# Designing an antibody Fv against a YafQ family toxin

The target is a type II toxin-antitoxin system YafQ family toxin from Pseudomonadota.

Target sequence: MRTIKRSSQFKTDYKRELKGSHAKTLDADLRAAITLLASDSQLPEHYREHALTRNWGAAGDIHIHPDLVLIYAKPVDKGKGHKDLQILRLERIGSHSDLKL

Starting Fv: VH: EVQLQESGPSLVKPSQTLSLTCSVTGDSVSRHERSWIRKFPGNKLEYMGYISSNGNTGYHPSLKSRISITRDTSKNQYYLQLNSVTTEDTATYYCASFNLEVWGAGTTVTVSS VL: DIVLTQSPATLSVTPGDSVSLSCRASQSIMFFLHWYQQKSHESPRLLIKYASFLMSGIPSRFSGSGSGTDFTLSINSVETEDFGMYFCQQDEDEIYTFGGGTKLEIK

Modelled complex:
């Protein structure tokens, strides 16, 4: 299971979504999605995973709900002869409007 | 295999500076975040602070005025310095890897006159 | 400041008993909660990451549950090697905090 890191912008986004229309289910929804991403599991079709190669390297996005998008990255570890730490970075969470998609 | 080993004095006098070394094998010290944790008599754990892969530090608010965490990549070591110790700093001190998955064996430091 | 409150402080059991240890956070930490075991004369050992992910090499009698503020570590059929201290640790803030611990001891 990858180590989960959160950007400062993700933490700000999360606090906004706690006041939003998905607040009741947000934590359960995030746990389900993040568990699949961190274990490198097959994603459900309705998540509509997309690779965001131009802006975020090994980044992607999934739709937890039609208008609740999680933006993440799985950085490439370039270590040599060291214990490698596989990471899942949570970059953004929000609506298409809030994330300016 | 990453291994961590603490070293330093087992006895320090009040008002002196406590200095500990963590030796890292199986990994470069600068590749991951490195931490110091202590366990007090009575089994209470305290996260003291970290040094990140890019050299940034973060410290427990109660320790900020007297703690320093540094590293030396040529020796593959990182360090704890705690100034102006009192008997309340008597504890077992641990170094640990990022996310506290890998721990050293710990070293017990007594602060006593 | 995120405060983690563990209960009970001490749990006395006979080998073969099943037990649950509680960790309560002063504010929501989602699932960013980890569990450690520390036996006498050993360093802490990570048992469970992110509330429920059992680490490799940890016996399947250990399990974790919870999210938000209330978390539970369960041990089904305690074995003699399980006695020791158990700590929860939050990973919500940059500076981690630990619970006060639960001592699991033989009755």
């Amino acid at each position: 299971m990858r180590t989960i890191k959160r950007s400062s912008q993700f933490k700000t986004d999360y606090k906004r979504e706690l006041k939003g229309s998905h607040a009741k289910t947000l934590d359960a929804d995030l746990r389900a999605a993040i568990t699949l991403l961190a274990s490198d599991s097959q994603l459900p079709e309705h998540y509509r995973e997309h690779a965001l190669t131009r802006n975020w390297g090994a980044a992607g996005d999934i739709h937890i709900h039609p208008d609740l998008v999680l933006i993440y990255a799985k950085p490439v570890d370039k270590g040599k002869g060291h214990k490698d730490l596989q990471i899942l970075r949570l970059e953004r969470i929000g609506s298409h409007s809030d994330l300016k998609l | 295999e990453v291994q961590l080993q603490e070293s330093g004095p087992s006895l320090v006098k009040p008002s002196q500076t406590l200095s500990l070394t963590c030796s890292v094998t199986g990994d470069s010290v600068s590749r991951h975040e490195r931490s110091w944790i202590r366990k007090f008599p009575g089994n209470k754990l305290e996260y003291m602070g970290y040094i990140s892969s890019n050299g940034n530090t973060g410290y427990h608010p109660s320790l900020k005025s007297r703690i320093s965490i540094t590293r030396d990549t040529s020796k593959n070591q990182y360090y704890l310095q705690l100034n102006s110790v009192t008997t309340e700093d008597t504890a077992t001190y641990y170094c640990a890897s990022f996310n506290l998955e890998v721990w050293g064996a710990g070293t017990t430091v007594t602060v006593s006159s | 400041d995120i405060v983690l409150t563990q209960s009970p402080a001490t749990l006395s059991v006979t080998p073969g008993d099943s037990v649950s240890l509680s960790c309560r956070a002063s504010q929501s930490i989602m699932f960013f909660l980890h569990w450690y075991q520390q036996k006498s004369h050993e360093s802490p050992r990570l048992l469970i990451k992110y509330a429920s992910f059992l680490m490799s090499g940890i016996p399947s009698r250990f399990s974790g549950s919870g999210s938000g503020t209330d978390f539970t570590l369960s041990i089904n059929s305690v074995e003699t090697e399980d006695f020791g201290m158990y700590f929860c640790q939050q990973d919500e803030d940059e500076i981690y905090t630990f619970g006060g611990g639960t001592k699991l001891e033989i009755k």

The site combines the target's N-terminal stretch, Met1 to Arg6, a helical surface including Tyr14, Asp27, Leu30, Arg31 and Ile34, and a patch running from Asp77 to Leu85. The antibody's light chain (LC) faces the first two regions, while its heavy chain (HC) mainly faces the third.

Antibody residues always carry HC or LC, and all others belong to the target. Numbering is sequential along each chain. Every structure and every verdict on binding here is computed, not measured. Each round is compared with the parent sequence, the best design up to that point.

## Round 1

We begin in CDR-L1 with LC p.Ser28Leu, p.Phe31Tyr and p.Phe32Asn. The serine grazes Tyr14, LC Phe31 rests against Arg31 and Ile34, and LC Phe32 against Ile4 and Arg6.

The variant ranks far worse and is dropped. It has no reliable pose to inspect, but making both rings' positions more polar may weaken their fit against Ile4 and Ile34.

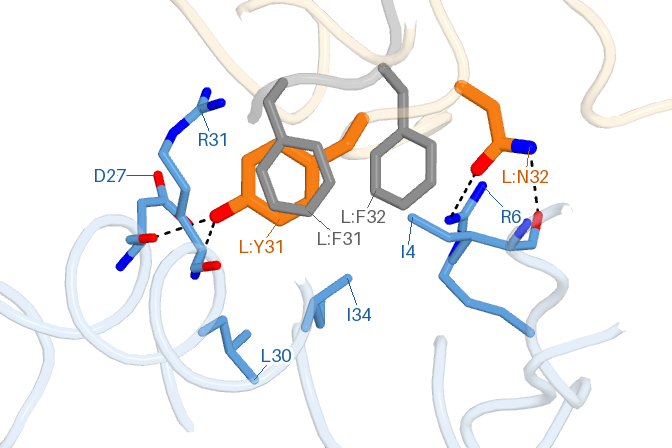
LC p.Phe31Tyr and p.Phe32Asn near Ile4, Arg6, Arg31 and Ile34, with old side chains gray, new ones orange and target residues blue. In every panel, a dashed line is a polar contact in that particular model; only those that persist from model to model count as bonds in the text.

## Round 2

HC p.His32Tyr changes a contact with Leu85, LC p.Phe31Tyr the ring against Arg31 and Ile34, and LC p.Glu92Gln a salt-bridge partner of Arg6.

Together they are predicted to be harmful, so the parent sequence stays. HC Tyr32 still meets Leu85, and LC Gln92 hydrogen-bonds to Arg6 and Lys11. LC Tyr31 loses Ile34, perhaps because its hydroxyl suits that greasy surface poorly.

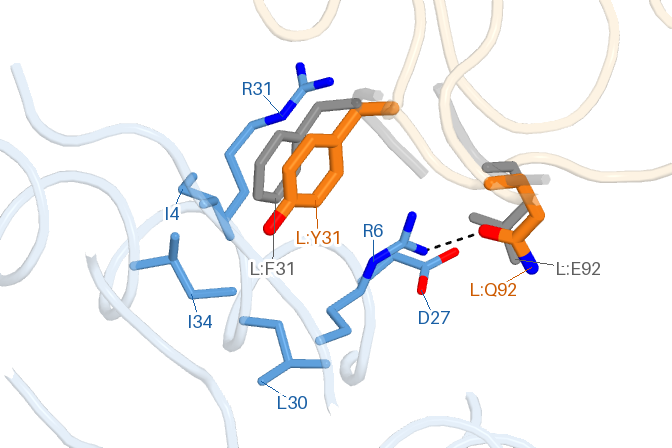
LC p.Phe31Tyr and p.Glu92Gln beside Arg6, Arg31 and Ile34.

## Round 3

The edits are HC p.His32Arg, LC p.Met30Phe and LC p.Met55Ala. The histidine lies against Leu85 and LC Met30 against Tyr14, while LC Met55 has no lasting target contact.

This design ranks better and becomes the parent sequence. LC Phe30 spreads across Tyr14, Asp27, Leu30 and Arg31, and HC Arg32 keeps Leu85 while forming a salt bridge to Asp77. LC Ala55 stays out of contact. Broader helix coverage and the charge pair are both plausible contributors.

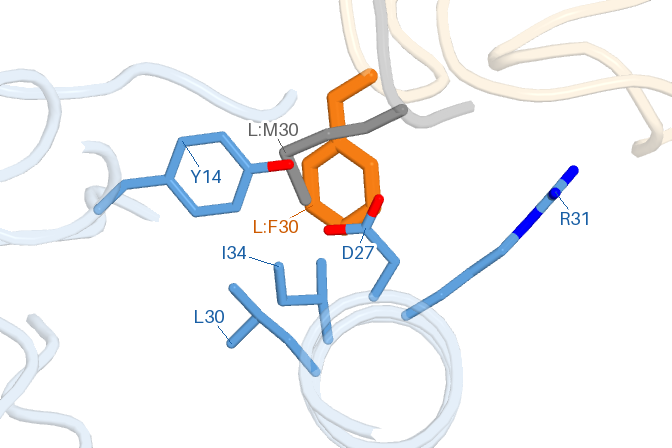
LC p.Met30Phe among Tyr14, Asp27, Leu30 and Arg31.

## Round 4

HC p.Arg32Leu replaces the residue touching Asp77 and Leu85, and LC p.Phe30Ile the ring on the helical surface. LC p.Asp91Leu replaces an acid that engages Arg6 through both backbone and charge.

The combination ranks far worse and is discarded. Both salt bridges disappear, although the backbone bond survives, and LC Ile30 reaches only Tyr14. Hydrophobicity alone seems a poor substitute for the ring's breadth and the paired charges.

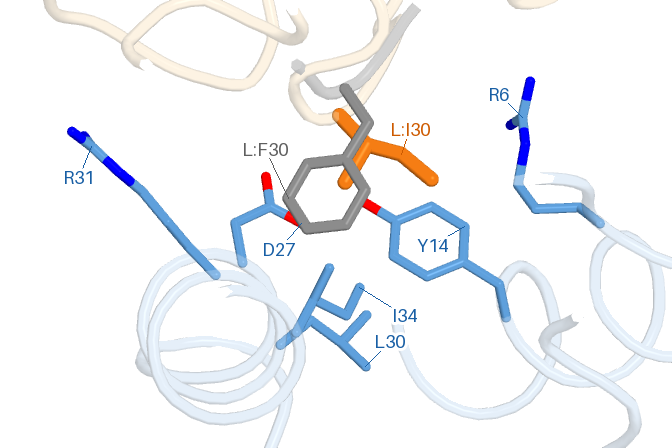
LC p.Phe30Ile facing Tyr14, Asp27, Leu30 and Arg31.

## Round 5

Next come HC p.Asp27Leu, HC p.Asn99Asp and LC p.Phe32Asp. HC Asp27 hydrogen-bonds to His82, HC Asn99 touches Thr3, and LC Phe32 covers Ile4 and Arg6.

These edits are predicted to be harmful and are not kept. LC Asp32 gains a salt bridge to Arg6 but abandons Ile4, both HC contacts lapse, and the pose shifts. The new charge pair apparently cannot repay these losses.

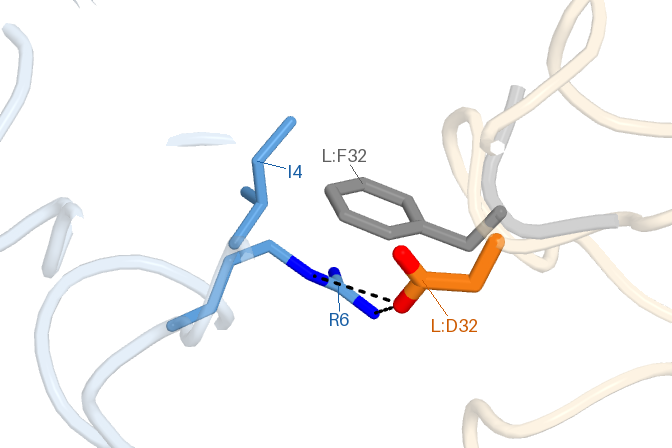
LC p.Phe32Asp next to Ile4 and Arg6.

## Round 6

HC p.Asp27Ala and p.Arg32His alter the partners of His82 and of Asp77 and Leu85, respectively. LC p.Tyr50Phe, in CDR-L2, alters a residue that lies on Met1 and Ile4 and hydrogen-bonds to the Ile4 backbone.

The result ranks worse, leaving the parent sequence in place. LC Phe50 keeps the packing but, lacking a hydroxyl, loses the hydrogen bond. The His82 bond and Asp77 bridge also go, and new links to Asp84 seem insufficient compensation.

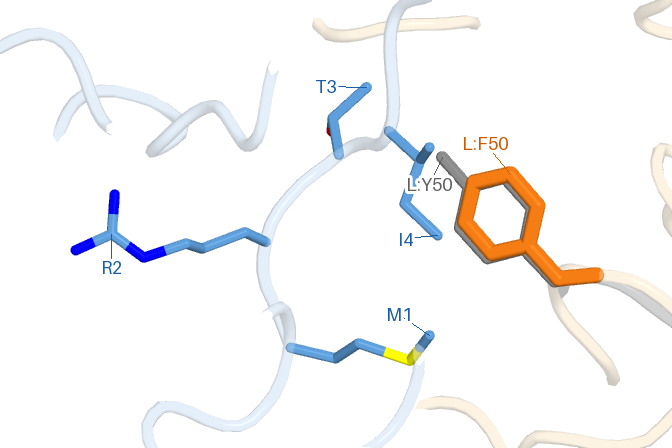
LC p.Tyr50Phe alongside Met1 to Ile4.

## Round 7

This round combines HC p.Glu33Leu with LC p.Asp91Phe and p.Glu92Ser. HC Glu33 brushes Lys5. Both CDR-L3 acids form salt bridges with Arg6, and the backbone of LC Glu92 bonds to Lys11.

The prediction is very harmful, and none is retained. No dependable pose emerges. Stripping three acids from beside a basic stretch of target is a likely cause.

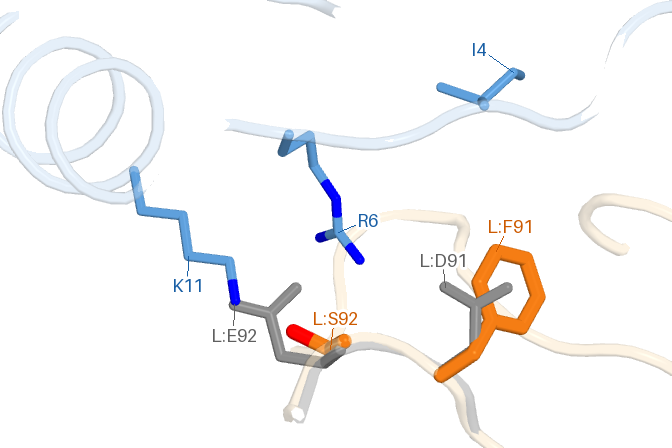
LC p.Asp91Phe and p.Glu92Ser overlaid on the parent pose, near Arg6 and Lys11.

## Round 8

HC p.Asn56Ser and LC p.Ile29Leu change residues with no persistent target contact. LC p.Phe31Met changes the ring now touching Ile4, Arg31 and Ile34.

The trio is predicted to be helpful and gives the new parent sequence. LC Met31 holds Arg31 and Ile34, and the other two remain out of contact. Nearby, LC Phe30 gains Ile34 and LC Phe53 gains Arg31. Flexible methionine may let its neighbors settle closer, though its effect is not isolated.

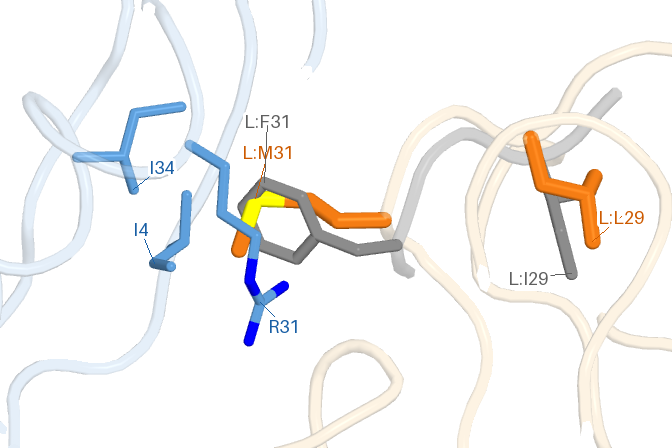
LC p.Phe31Met and p.Ile29Leu near Ile4, Arg31 and Ile34.

## Round 9

We make HC p.Arg31Asp, HC p.Phe98Tyr and LC p.Tyr50Val. HC Arg31 pairs with Asp77 but sits near the like-charged Lys80, and HC Phe98 rests on Leu85. LC Tyr50 contacts Met1, Ile4 and, through its backbone, Arg31.

The variant ranks worse and is set aside. HC Asp31 bonds to the Lys80 backbone, HC Tyr98 leaves Leu85, and LC Val50 retains only packing on Ile4. The lost coverage probably outweighs any relief of charge repulsion.

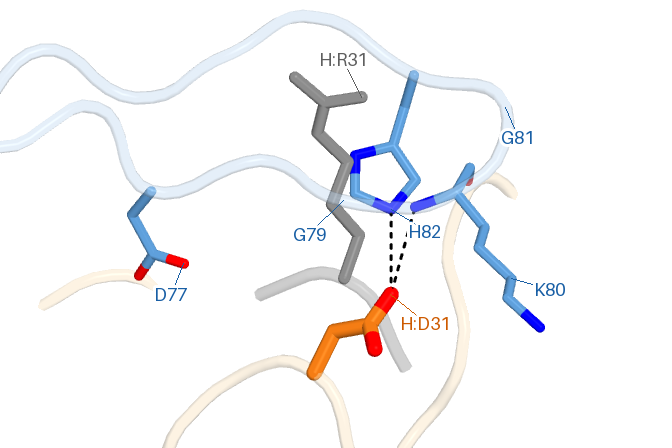
HC p.Arg31Asp beside Asp77 and the Gly79 to His82 loop.

## Round 10

HC p.Arg31Asn replaces the neighbor of Asp77 and Lys80, and LC p.Phe53Tyr the ring on Met1, Arg31 and Thr35. LC p.Glu92Arg reverses a charge that pairs with Arg6.

The set is predicted to be harmless, ranking about level, and the parent sequence stays. HC Asn31 disengages, LC Tyr53 keeps only Met1, and LC Arg92 skims Arg6 and Lys11. LC Asp91 now forms a salt bridge to Arg6, which suggests one acid can cover for the other.

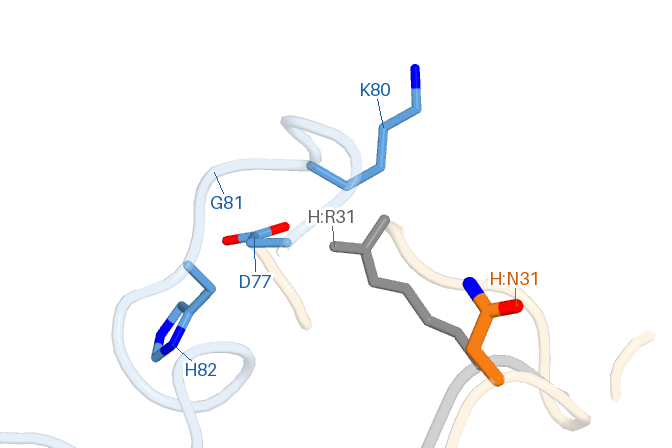
HC p.Arg31Asn near Asp77 and Lys80.

## Round 11

Here HC p.Arg31Leu joins LC p.Phe30His and p.Tyr50Phe. The arginine meets Asp77 and Lys80, LC Phe30 spans the surface from Tyr14 to Ile34, and LC Tyr50 holds Met1 and Ile4.

Ranking far worse, the design is dropped. Its pose is too uncertain to read. A smaller, polar ring at LC 30 and a missing hydroxyl at LC 50 could loosen two anchors at once.

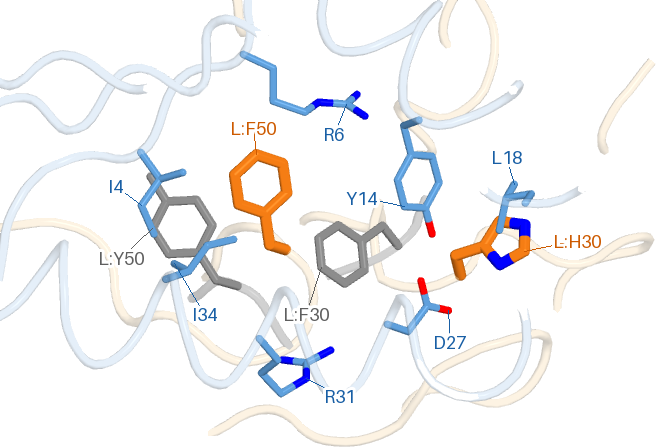
LC p.Phe30His and p.Tyr50Phe with Ile4, Tyr14, Arg31 and Ile34.

## Round 12

HC p.Arg32Ile and p.Phe98Gly change two residues lying against Leu85. LC p.Phe30Ile again replaces the ring across the helices.

This variant ranks worse, and the parent sequence is unchanged. HC Ile32 keeps Leu85, HC Gly98 cannot reach it, and LC Ile30 covers only Tyr14 and Leu30. CDR-L2 also loses its hold on Arg31. New hydrogen bonds from LC Ser28 and LC Ser67 apparently fail to compensate.

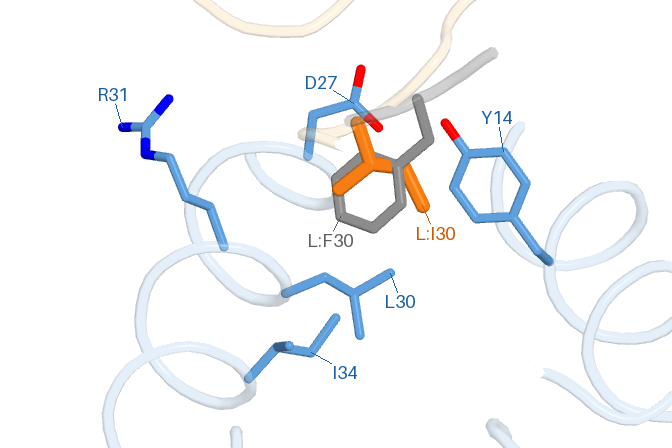
LC p.Phe30Ile amid Tyr14, Leu30, Arg31 and Ile34.

## Round 13

Three aromatics are exchanged through HC p.Phe98Leu, LC p.Phe30Leu and LC p.Tyr50Met. They touch Leu85, the helical surface, and Met1 with Ile4, respectively.

The change is predicted to be very harmful and is not adopted. HC Leu98 loses Leu85, LC Leu30 gains Phe10 but gives up Arg31 and Ile34, and LC Met50 only packs against Ile4. Aliphatic side chains seem unable to reproduce these rings' flat contacts.

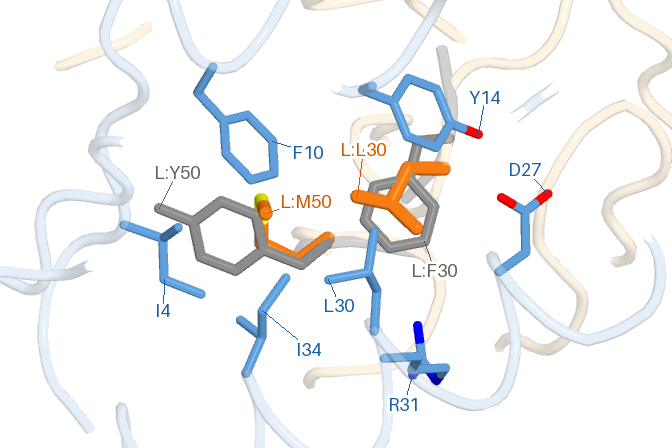
LC p.Phe30Leu and p.Tyr50Met with Ile4, Phe10, Tyr14 and Arg31.

## Round 14

The edits are LC p.Met31Leu, p.Phe32Trp and p.Phe53Gln. LC Met31 touches Arg31 and Ile34, LC Phe32 touches Ile4 and Arg6, and LC Phe53 touches Met1, Arg31 and Thr35.

They rank worse together and are left behind. LC Trp32 preserves its partners, but LC Leu31 loses Ile34 and LC Gln53 keeps only Met1. CDR-L2's hydrogen bonds to Arg31 vanish too, suggesting a poorer fit around that helix.

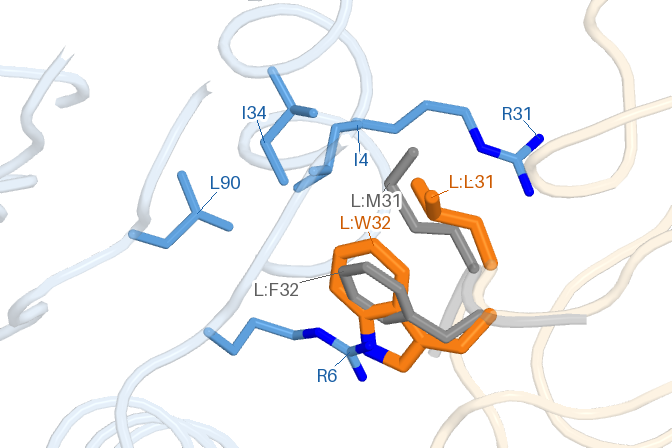
LC p.Phe32Trp and p.Met31Leu near Ile4, Arg6, Arg31 and Ile34.

## Round 15

HC p.Arg31Leu replaces the partner of Asp77. LC p.Phe32Val and p.Tyr50Leu replace the rings that share Ile4 and extend to Arg6 and Met1, respectively.

The design ranks far worse, so the parent sequence stands. HC Leu31 touches Gly79, LC Val32 only Arg6, and LC Leu50 only Ile4. Neighboring helix contacts also fade, perhaps because the smaller side chains seat the light chain less well.

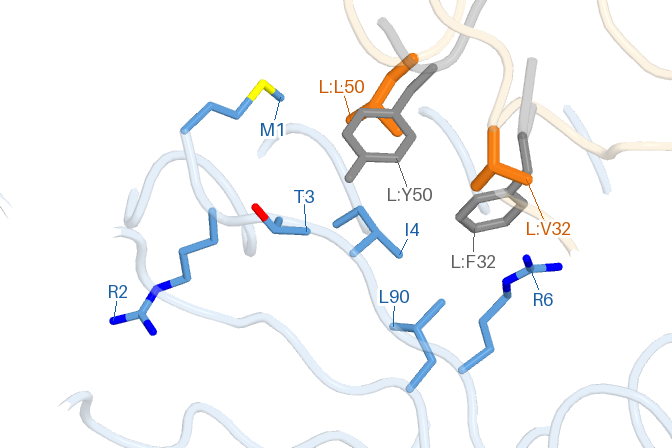
LC p.Tyr50Leu and p.Phe32Val along Met1 to Arg6.

## Round 16

LC p.Phe32Gly and p.Tyr50Asn change the same rings around Ile4. LC p.Asp91Asn changes a residue whose backbone bonds to Arg6.

These edits are predicted to be very harmful and are discarded. LC Gly32 loses contact, LC Asn91 only skims the strand, and the pose moves, taking LC Phe30 off Tyr14, Asp27 and Arg31. LC Asn50 does bond to the Arg2 and Ile4 backbones, so such bonds seem insufficient without the rings' packing.

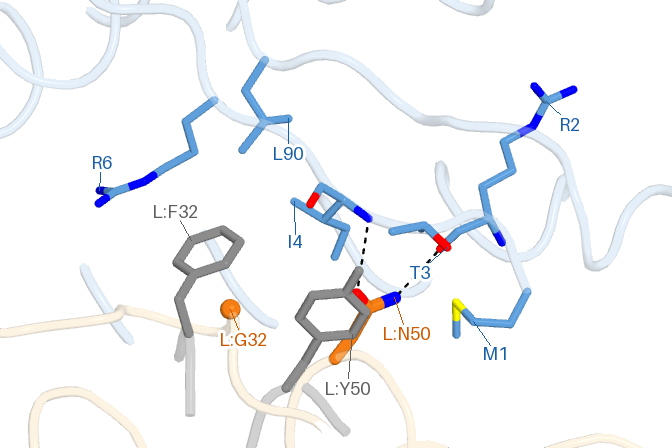
LC p.Tyr50Asn and p.Phe32Gly beside Arg2, Ile4 and Arg6.

## Round 17

LC p.Phe30Trp enlarges the ring on the helical surface. LC p.Phe32Glu and p.Phe53Glu put acids in place of rings touching Ile4 and Arg6, and Met1, Arg31 and Thr35, respectively.

The variant ranks far worse and is not carried forward. With no trustworthy pose, the cause is uncertain. Tryptophan may crowd the helices, and the acids may suit Ile4 and Met1 poorly despite the nearby arginines.

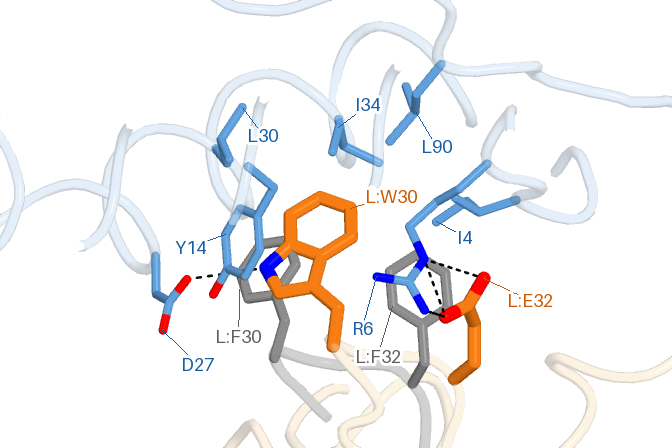
LC p.Phe30Trp and p.Phe32Glu with Ile4, Arg6, Tyr14 and Leu30.

## The resulting design

The best design overall comes from round 8. It ranks far better than the start, and its predicted interface is confident. It carries HC p.His32Arg and p.Asn56Ser, with LC p.Ile29Leu, p.Met30Phe, p.Phe31Met and p.Met55Ala.

Final Fv: VH: EVQLQESGPSLVKPSQTLSLTCSVTGDSVSRRERSWIRKFPGNKLEYMGYISSNGSTGYHPSLKSRISITRDTSKNQYYLQLNSVTTEDTATYYCASFNLEVWGAGTTVTVSS VL: DIVLTQSPATLSVTPGDSVSLSCRASQSLFMFLHWYQQKSHESPRLLIKYASFLASGIPSRFSGSGSGTDFTLSINSVETEDFGMYFCQQDEDEIYTFGGGTKLEIK

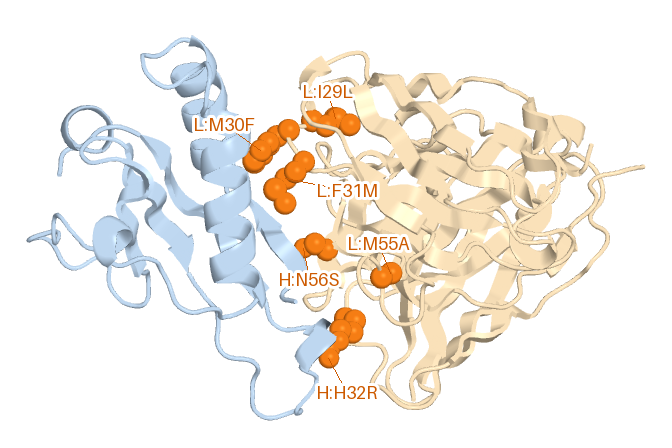
The final complex, with the target pale blue, the antibody pale orange and side chains that differ from the start as orange spheres.

## What this target wants

Because edits always come in groups, preferences at single positions are inferences. The predictions favor a light chain that covers the helices and the N-terminal strand together. On the helices, that means phenylalanine at LC 30, spanning Tyr14 to Ile34, with methionine at LC 31 against Arg31 and Ile34. On the strand, they favor phenylalanine at LC 32 for Ile4 and Arg6, and tyrosine at LC 50, which both packs and hydrogen-bonds to the Ile4 backbone. An aromatic at LC 53 covers Met1.

Arg6 appears to want an acid nearby, with LC Asp91 looking less dispensable than LC Glu92. On the heavy chain, the favored arrangement places HC Arg32 and HC Phe98 against Leu85, while the HC Arg31 bridge to Asp77 appears optional.

The predictions argue against shrinking the rings at LC 30, 32 and 50, putting charges into their hydrophobic contacts, or removing both acids beside Arg6.